User: The target is acylphosphatase from Novosphingobium: MVQCCRVVISGRVQGVFFREWTVGVARELGVTGWVRNCSDGTVEVKAMGAPHLLDQFTARLREGSPASQVTAVQVESPAPEDFRGSSRRQTV

The starting binder is a nanobody: EVQLQASGGGLVQAGGSLRLSCAASRSLDSLMWTGWYRQAPGKQRELVASIYNDGDTAYPDSVKGRFAISRDNAENTVYLQMNSLKPEDTAVYYCNTIDFDFESFWGQGTQVTVSS

Here is the predicted structure of the unmutated complex.
């Protein structure tokens, strides 16, 4: 069963290779999705995978990249239609 | 499946410049980011520059201010401008891209040699 989540990571998480680190973790776990920097200084991840893999993935995000300092991880279970399909382009 | 063709390596004197090119087989707009890694003999592969779909760039401290990554959507090509080159920049340089499903694709390496 594939589920979706939206994760917002706060702290010193931009300019520290957090997005690259996140992709590495996602590939290790078999989680698909995408990651972006937000203008408010946070990192946003939208992820799809088995529930237990999403749990492992979000736990890893609390560790963060070596140069980062994660202060908060907010996990939301958004509507599945936000993650339908194999790819998601950044439009708007 | 994304194919990447890296080129532009060569031999250069310290203080010189080179520009590397990475041509992608698909639109850069369909890729989440593209980046350059390098690997010197006996060392771990390290990221030296990345450019994201939104145009944001990132560099480690070792190359910040000397390297600049850019993209040309019309040519589906990402460039790495390397200035003020030092002998420690000698390595095989690889381009890498990640799509919007976290899939990774690598190009062939191109050798950069910086002599003192």
């Amino acid at each position: 069963m594939v589920q979706c989540c939206r994760v917002v990571i706060s702290g010193r998480v931009q300019g520290v290779f957090f997005r690259e680190w996140t992709v590495g973790v996602a590939r290790e776990l078999g989680v698909t999705g995408w990651v972006r920097n937000c203008s408010d200084g946070t990192v946003e991840v939208k992820a799809m995978g088995a529930p237990h893999l999403l749990d492992q993935f979000t736990a890893r995000l609390r560790e963060g990249s070596p140069a980062s300092q994660v202060t908060a991880v907010q996990v939301e279970s958004p509507a599945p239609e936000d993650f339908r399909g194999s790819s998601r382009r950044q439009t708007v | 499946e994304v194919q990447l063709q890296a080129s532009g390596g060569g031999l250069v004197q310290a203080g010189g410049s080179l520009r590397l090119s990475c041509a992608a087989s698909r639109s850069l707009d369909s890729l989440m980011w593209t980046g350059w890694y390098r690997q010197a003999p006996g060392k771990q592969r390290e990221l030296v520059a990345s450019i994201y779909n939104d145009g944001d760039t990132a560099y480690p401290d070792s190359v910040k201010g000397r390297f600049a990554i850019s993209r040309d959507n019309a040519e589906n090509t990402v460039y790495l401008q390397m200035n003020s080159l030092k002998p420690e920049d000698t390595a095989v340089y690889y381009c890498n891209t990640i799509d919007f499903d976290f899939e990774s694709f690598w190009g062939q390496g191109t050798q950069v040699t910086v002599s003192s």

Model: All structures and outcomes here are computed rather than measured, so any statement about binding is a prediction.

User: Numbering each chain sequentially, the first round puts arginine in place of Asp56 in the binder's CDR2. What happens?

Model: Predicted binding is weaker. Asp56 forms a salt bridge with the target's Arg19 and a hydrogen bond to its Asn37, whereas the variant has no reliable pose. A positive charge facing Arg19 probably turns attraction into repulsion. The starting design remains the current lead.

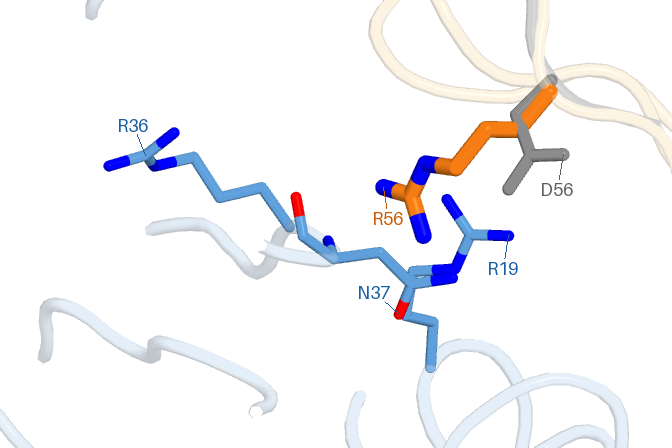
Arginine (orange) in place of Asp56 (gray), laid onto the earlier pose, with target residues Arg19, Arg36 and Asn37 in blue. Here and below, any dashes link polar atoms that lie close in one sampled model; only those that persist from model to model count as bonds in the text.

User: What about glutamine in place of Phe100, in CDR3?

Model: The swap is predicted to be harmful and is dropped. Phe100 rests against the target's Trp34, Ser87, Arg88 and Arg89. Glutamine's placement is uncertain, but a flexible, polar side chain is likely a poor substitute for a flat ring against tryptophan and arginine.

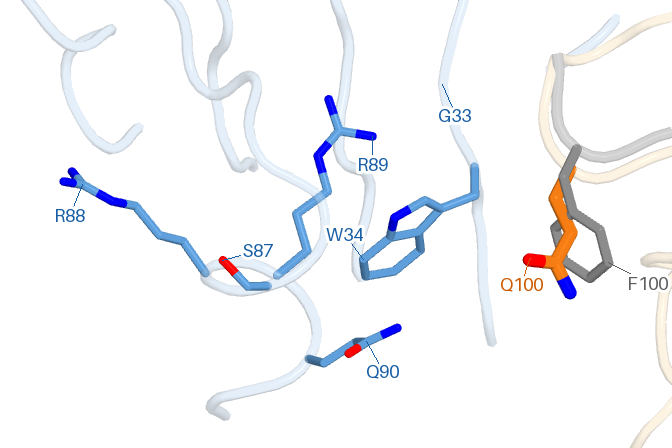
Glutamine in place of Phe100, near the target's Trp34, Ser87, Arg88 and Arg89.

User: And asparagine in place of Tyr52, in CDR2?

Model: The modelled interface deteriorates, so tyrosine stays. It lies against the target's Arg19 and hydrogen-bonds to Glu20, both on a helix. Asparagine yields no dependable pose and may be too short to do both jobs.

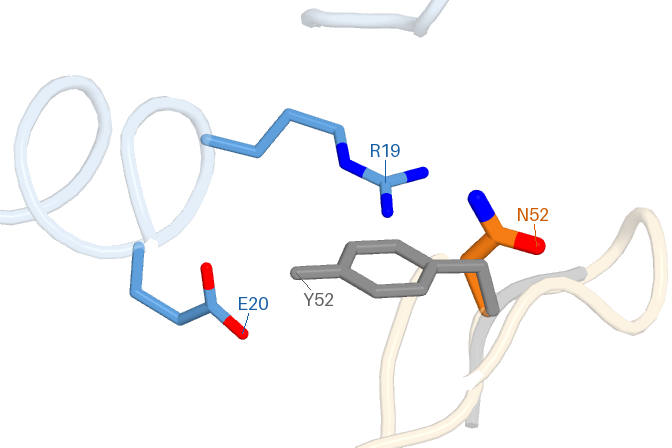
Asparagine in place of Tyr52, overlaid on the earlier pose beside the target's Arg19 and Glu20.

User: How does glutamate in place of Trp33, in CDR1, fare?

Model: This variant is expected to be a weaker binder and is set aside. Trp33 packs against the target's Glu20. The new geometry is unresolved, but the swap presumably loses that packing and brings two negative charges together.

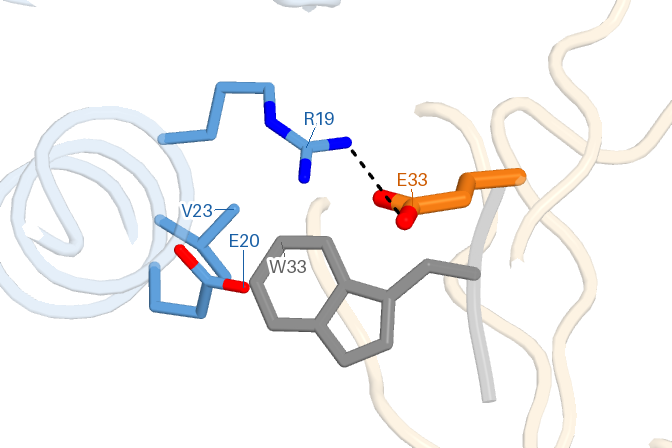
Glutamate in place of Trp33, with the target's Arg19, Glu20 and Val23.

User: What does threonine in place of Phe102 do in CDR3?

Model: Predicted binding is much weaker, and the current lead stands. Phe102 sits between the target's helix, at Val23 and Ala26, and its strand, at Thr32, Gly33 and Trp34, while its backbone hydrogen-bonds to the target's Arg27. Threonine cannot be placed confidently and would probably leave much of this largely nonpolar pocket empty.

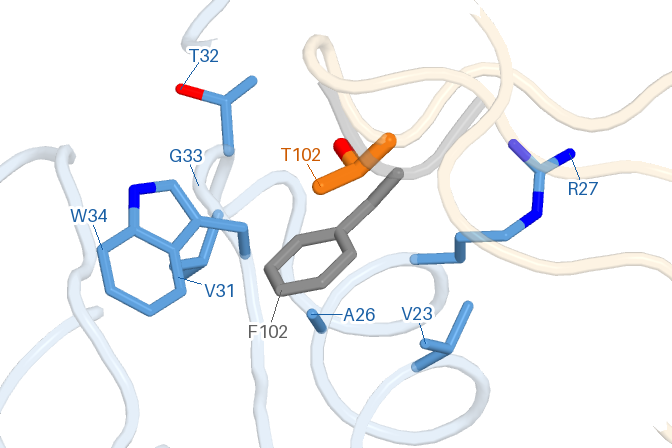
Threonine in place of Phe102, laid onto the earlier pose among the target's Val23, Ala26, Arg27 and Trp34.

User: Suppose CDR3 has leucine in place of Phe100.

Model: That is predicted to be harmful, so phenylalanine is retained. No clear pose emerges to replace the ring's contacts with the target's Trp34 and the stretch around Arg88. Taken with the glutamine result, this suggests that aromatic shape matters here, beyond hydrophobicity alone.

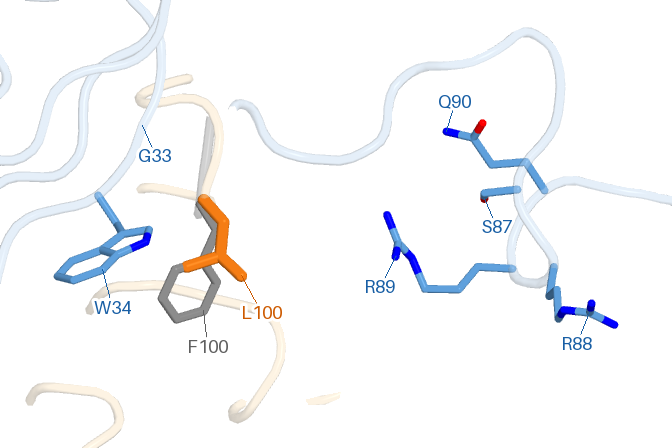
Leucine in place of Phe100, near the target's Trp34, Ser87, Arg88 and Arg89.

User: What comes of glutamine in place of Tyr52, in CDR2?

Model: Predicted binding is weaker, and the swap is not kept. Glutamine reaches farther than asparagine, yet its pose is also uncertain. An amide could in principle bond to the target's Glu20, but likely cannot match a ring's packing along Arg19.

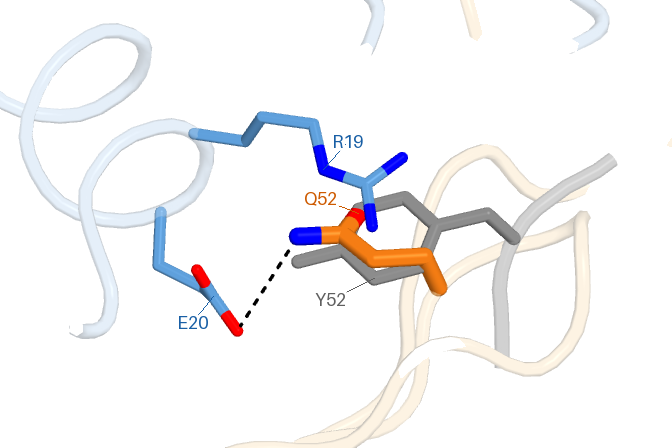
Glutamine in place of Tyr52, beside the target's Arg19 and Glu20.

User: And phenylalanine in place of Tyr59, also in CDR2?

Model: It is predicted to be harmless, with no clear gain, so the current lead keeps tyrosine. Either ring only grazes the target's Phe17, which may be why removing the hydroxyl matters so little.

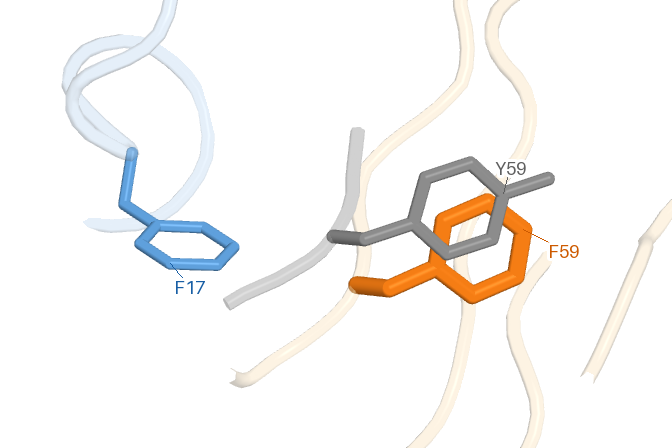
Phenylalanine in place of Tyr59, with the target's Phe17.

User: This round has leucine in place of Tyr52. How does it compare?

Model: The modelled interface deteriorates sharply, and tyrosine stays. Leucine gives no trustworthy pose. It has neither a flat face for the target's Arg19 nor a hydrogen-bond donor for Glu20, and lacking both could explain why it fares worse than the amides did.

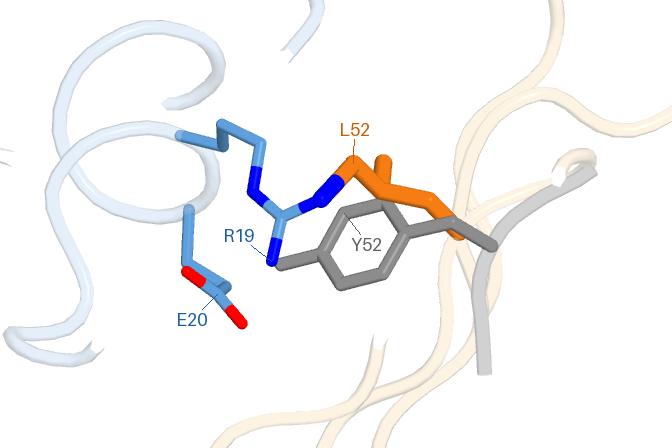
Leucine in place of Tyr52, next to the target's Arg19 and Glu20.

User: What about phenylalanine in place of Met32, in CDR1?

Model: The result is expected to be a weaker binder and is discarded. Met32 lies against Trp34 and Val35 on the target's strand. Phenylalanine's position is unclear, but a rigid ring may fit poorly where a flexible chain can adapt.

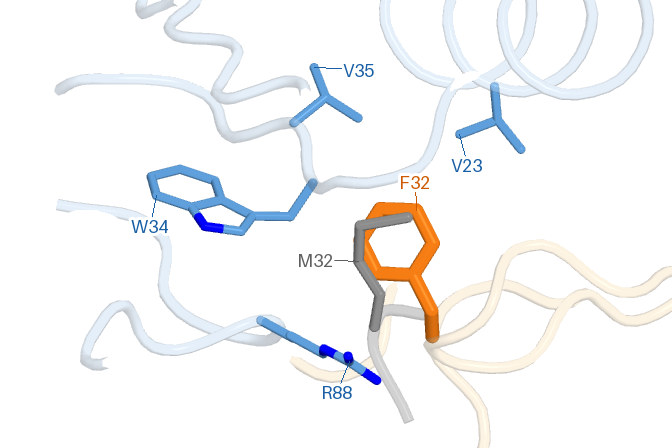
Phenylalanine in place of Met32, with the target's Val23, Trp34, Val35 and Arg88.

User: How about asparagine in place of Asp101, in CDR3?

Model: The modelled interface improves, and this variant becomes the current lead. Aspartate only brushes the target's Thr32, Gly33 and Ser86, whereas asparagine packs against Thr32. A neutral amide is probably easier to bring against the strand, since it sheds water more readily than a charged group.

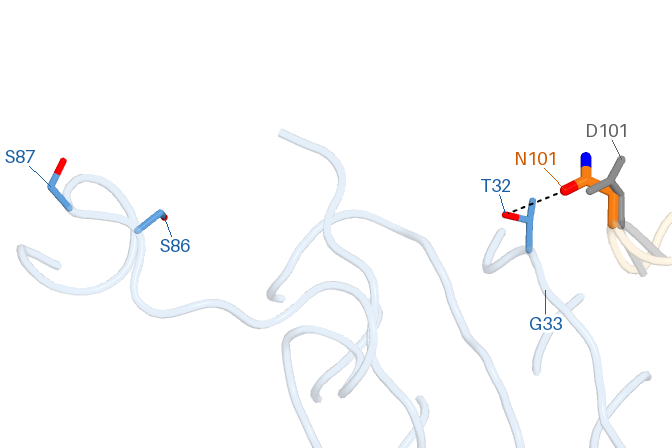
Asparagine in place of Asp101, near the target's Thr32, Gly33, Ser86 and Ser87.

User: With Asn101 carried forward, what does lysine in place of Met32 do?

Model: It is predicted to be very harmful, so methionine remains. Lysine has no reliable pose, and would likely put a charge where methionine meets the target's nonpolar Trp34 and Val35. Flexibility alone seems insufficient here.

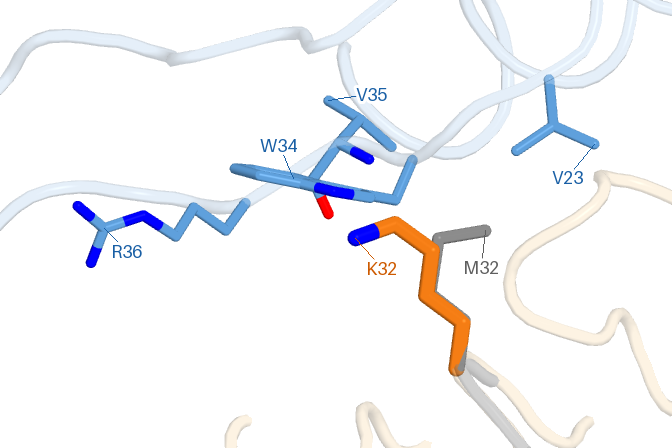
Lysine in place of Met32, overlaid on the earlier pose with the target's Val23, Trp34, Val35 and Arg36.

User: And tryptophan in place of Phe102, in CDR3?

Model: Predicted binding is far weaker, and the swap is dropped. In the current lead, Phe102 keeps its earlier contacts and also reaches the target's Val35. Tryptophan cannot be positioned with confidence. It may be too bulky for a pocket in which threonine seems too small.

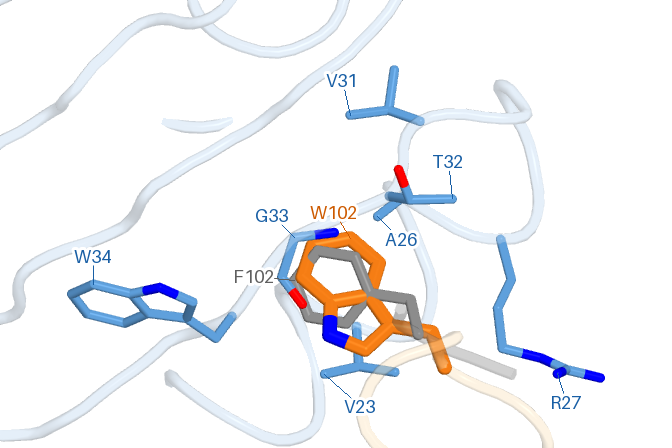
Tryptophan in place of Phe102, among the target's Val23, Ala26, Arg27 and Trp34.

User: What follows from arginine in place of Glu103, in CDR3?

Model: Predicted binding is stronger, and Arg103 joins Asn101 in the current lead. Glutamate forms a salt bridge with the target's Arg27, while arginine hardly contacts that residue. These contacts do not explain the gain.

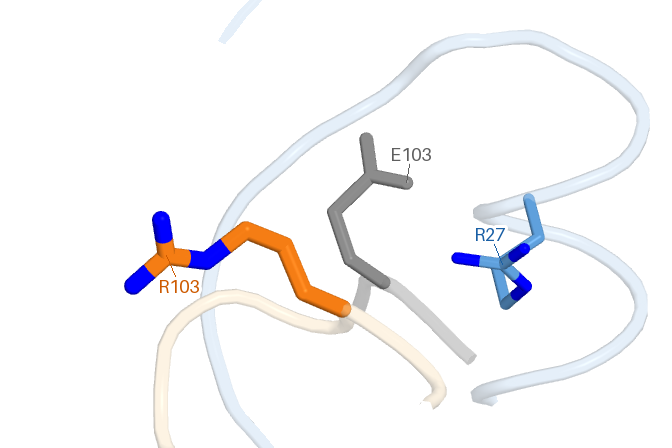
Arginine in place of Glu103, with the target's Arg27.

User: On this new background, how does tryptophan in place of Phe102 fare?

Model: The modelled interface again deteriorates greatly, so phenylalanine stays. Phe102 now adds a backbone-to-backbone hydrogen bond with the target's Gly33 to its packing and its bond to Arg27. Tryptophan still has no dependable pose, consistent with a pocket of limited size.

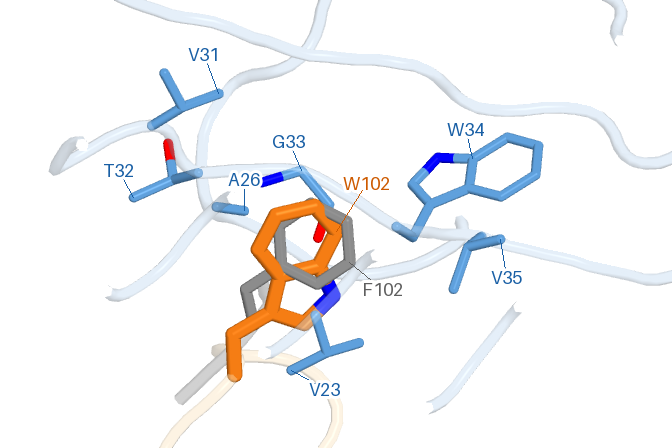
Tryptophan in place of Phe102, with the target's Val23, Ala26, Gly33, Trp34 and Val35.

User: And glutamine in place of Tyr52 on the same background?

Model: This is expected to be a much weaker binder and is not kept. Tyr52 now packs against both Arg19 and Glu20 of the target and still hydrogen-bonds to Glu20. Glutamine's placement remains uncertain, and the loss may be larger this time because there is more packing to give up.

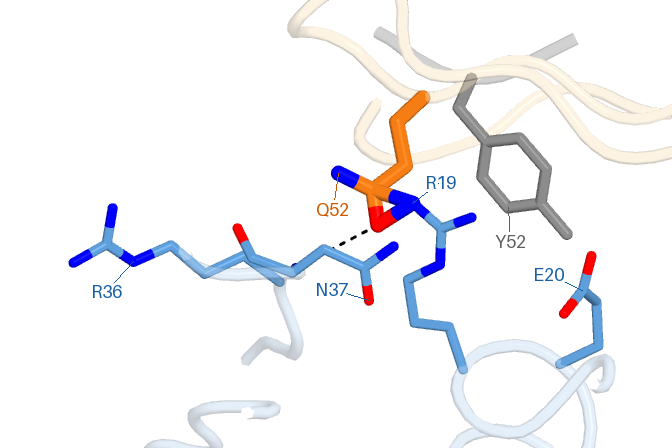
Glutamine in place of Tyr52, near the target's Arg19, Glu20, Arg36 and Asn37.

User: What about tryptophan in place of Tyr52?

Model: Predicted binding is much stronger, making this the current lead. Tryptophan preserves the packing against the target's Arg19 and Glu20 and the hydrogen bond to Glu20, and it also reaches Val35. Its indole offers a broader ring while still carrying a donor. That apparently outweighs two losses elsewhere: the binder's framework Leu47 no longer rests on the target's Phe17, and the binder's Ser50 loses its hydrogen bond to Glu20.

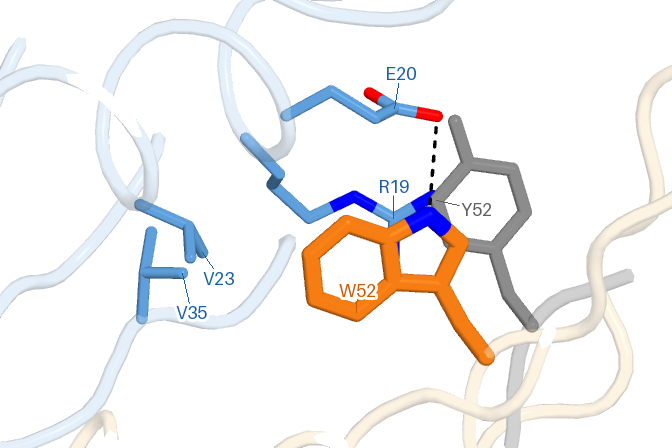
Tryptophan in place of Tyr52, with the target's Arg19, Glu20, Val23 and Val35.

User: Which design comes out best overall?

Model: The one with tryptophan in place of Tyr52, asparagine in place of Asp101 and arginine in place of Glu103. It is expected to be a far stronger binder than the start, and its interface is modelled with confidence.

Its sequence is: EVQLQASGGGLVQAGGSLRLSCAASRSLDSLMWTGWYRQAPGKQRELVASIWNDGDTAYPDSVKGRFAISRDNAENTVYLQMNSLKPEDTAVYYCNTIDFNFRSFWGQGTQVTVSS

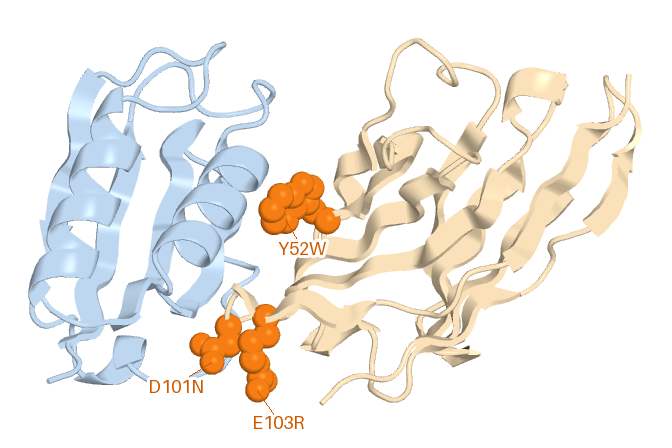
The whole final complex, with the target pale blue, the binder pale orange and the changed side chains Trp52, Asn101 and Arg103 as orange spheres.

User: What does this target want from a binder?

Model: The predictions favor a closely fitted nonpolar core. In CDR3, that means Phe102 between the target's helix and strand, and Phe100 against its Trp34 and Arg88. Neutral Asn101 packs against the target's Thr32, and both it and Phe102 hydrogen-bond to the backbone of Gly33. Arginine is preferred to glutamate at binder position 103, for reasons that remain unclear.

In CDR1, they favor flexible, uncharged Met32 against the target's Trp34 and Val35, while the backbone of the binder's Asp29 bonds to the target's Arg88. In CDR2, they favor a large aromatic with a hydrogen-bond donor at position 52, ideally tryptophan, facing the target's Arg19 and Glu20. The binder's Asp54 and Asp56 add salt bridges to Arg19.

On the binder, the predictions argue against threonine or tryptophan at 102, nonaromatic side chains at 52 or 100, lysine or phenylalanine at 32, arginine at 56 and glutamate at 33.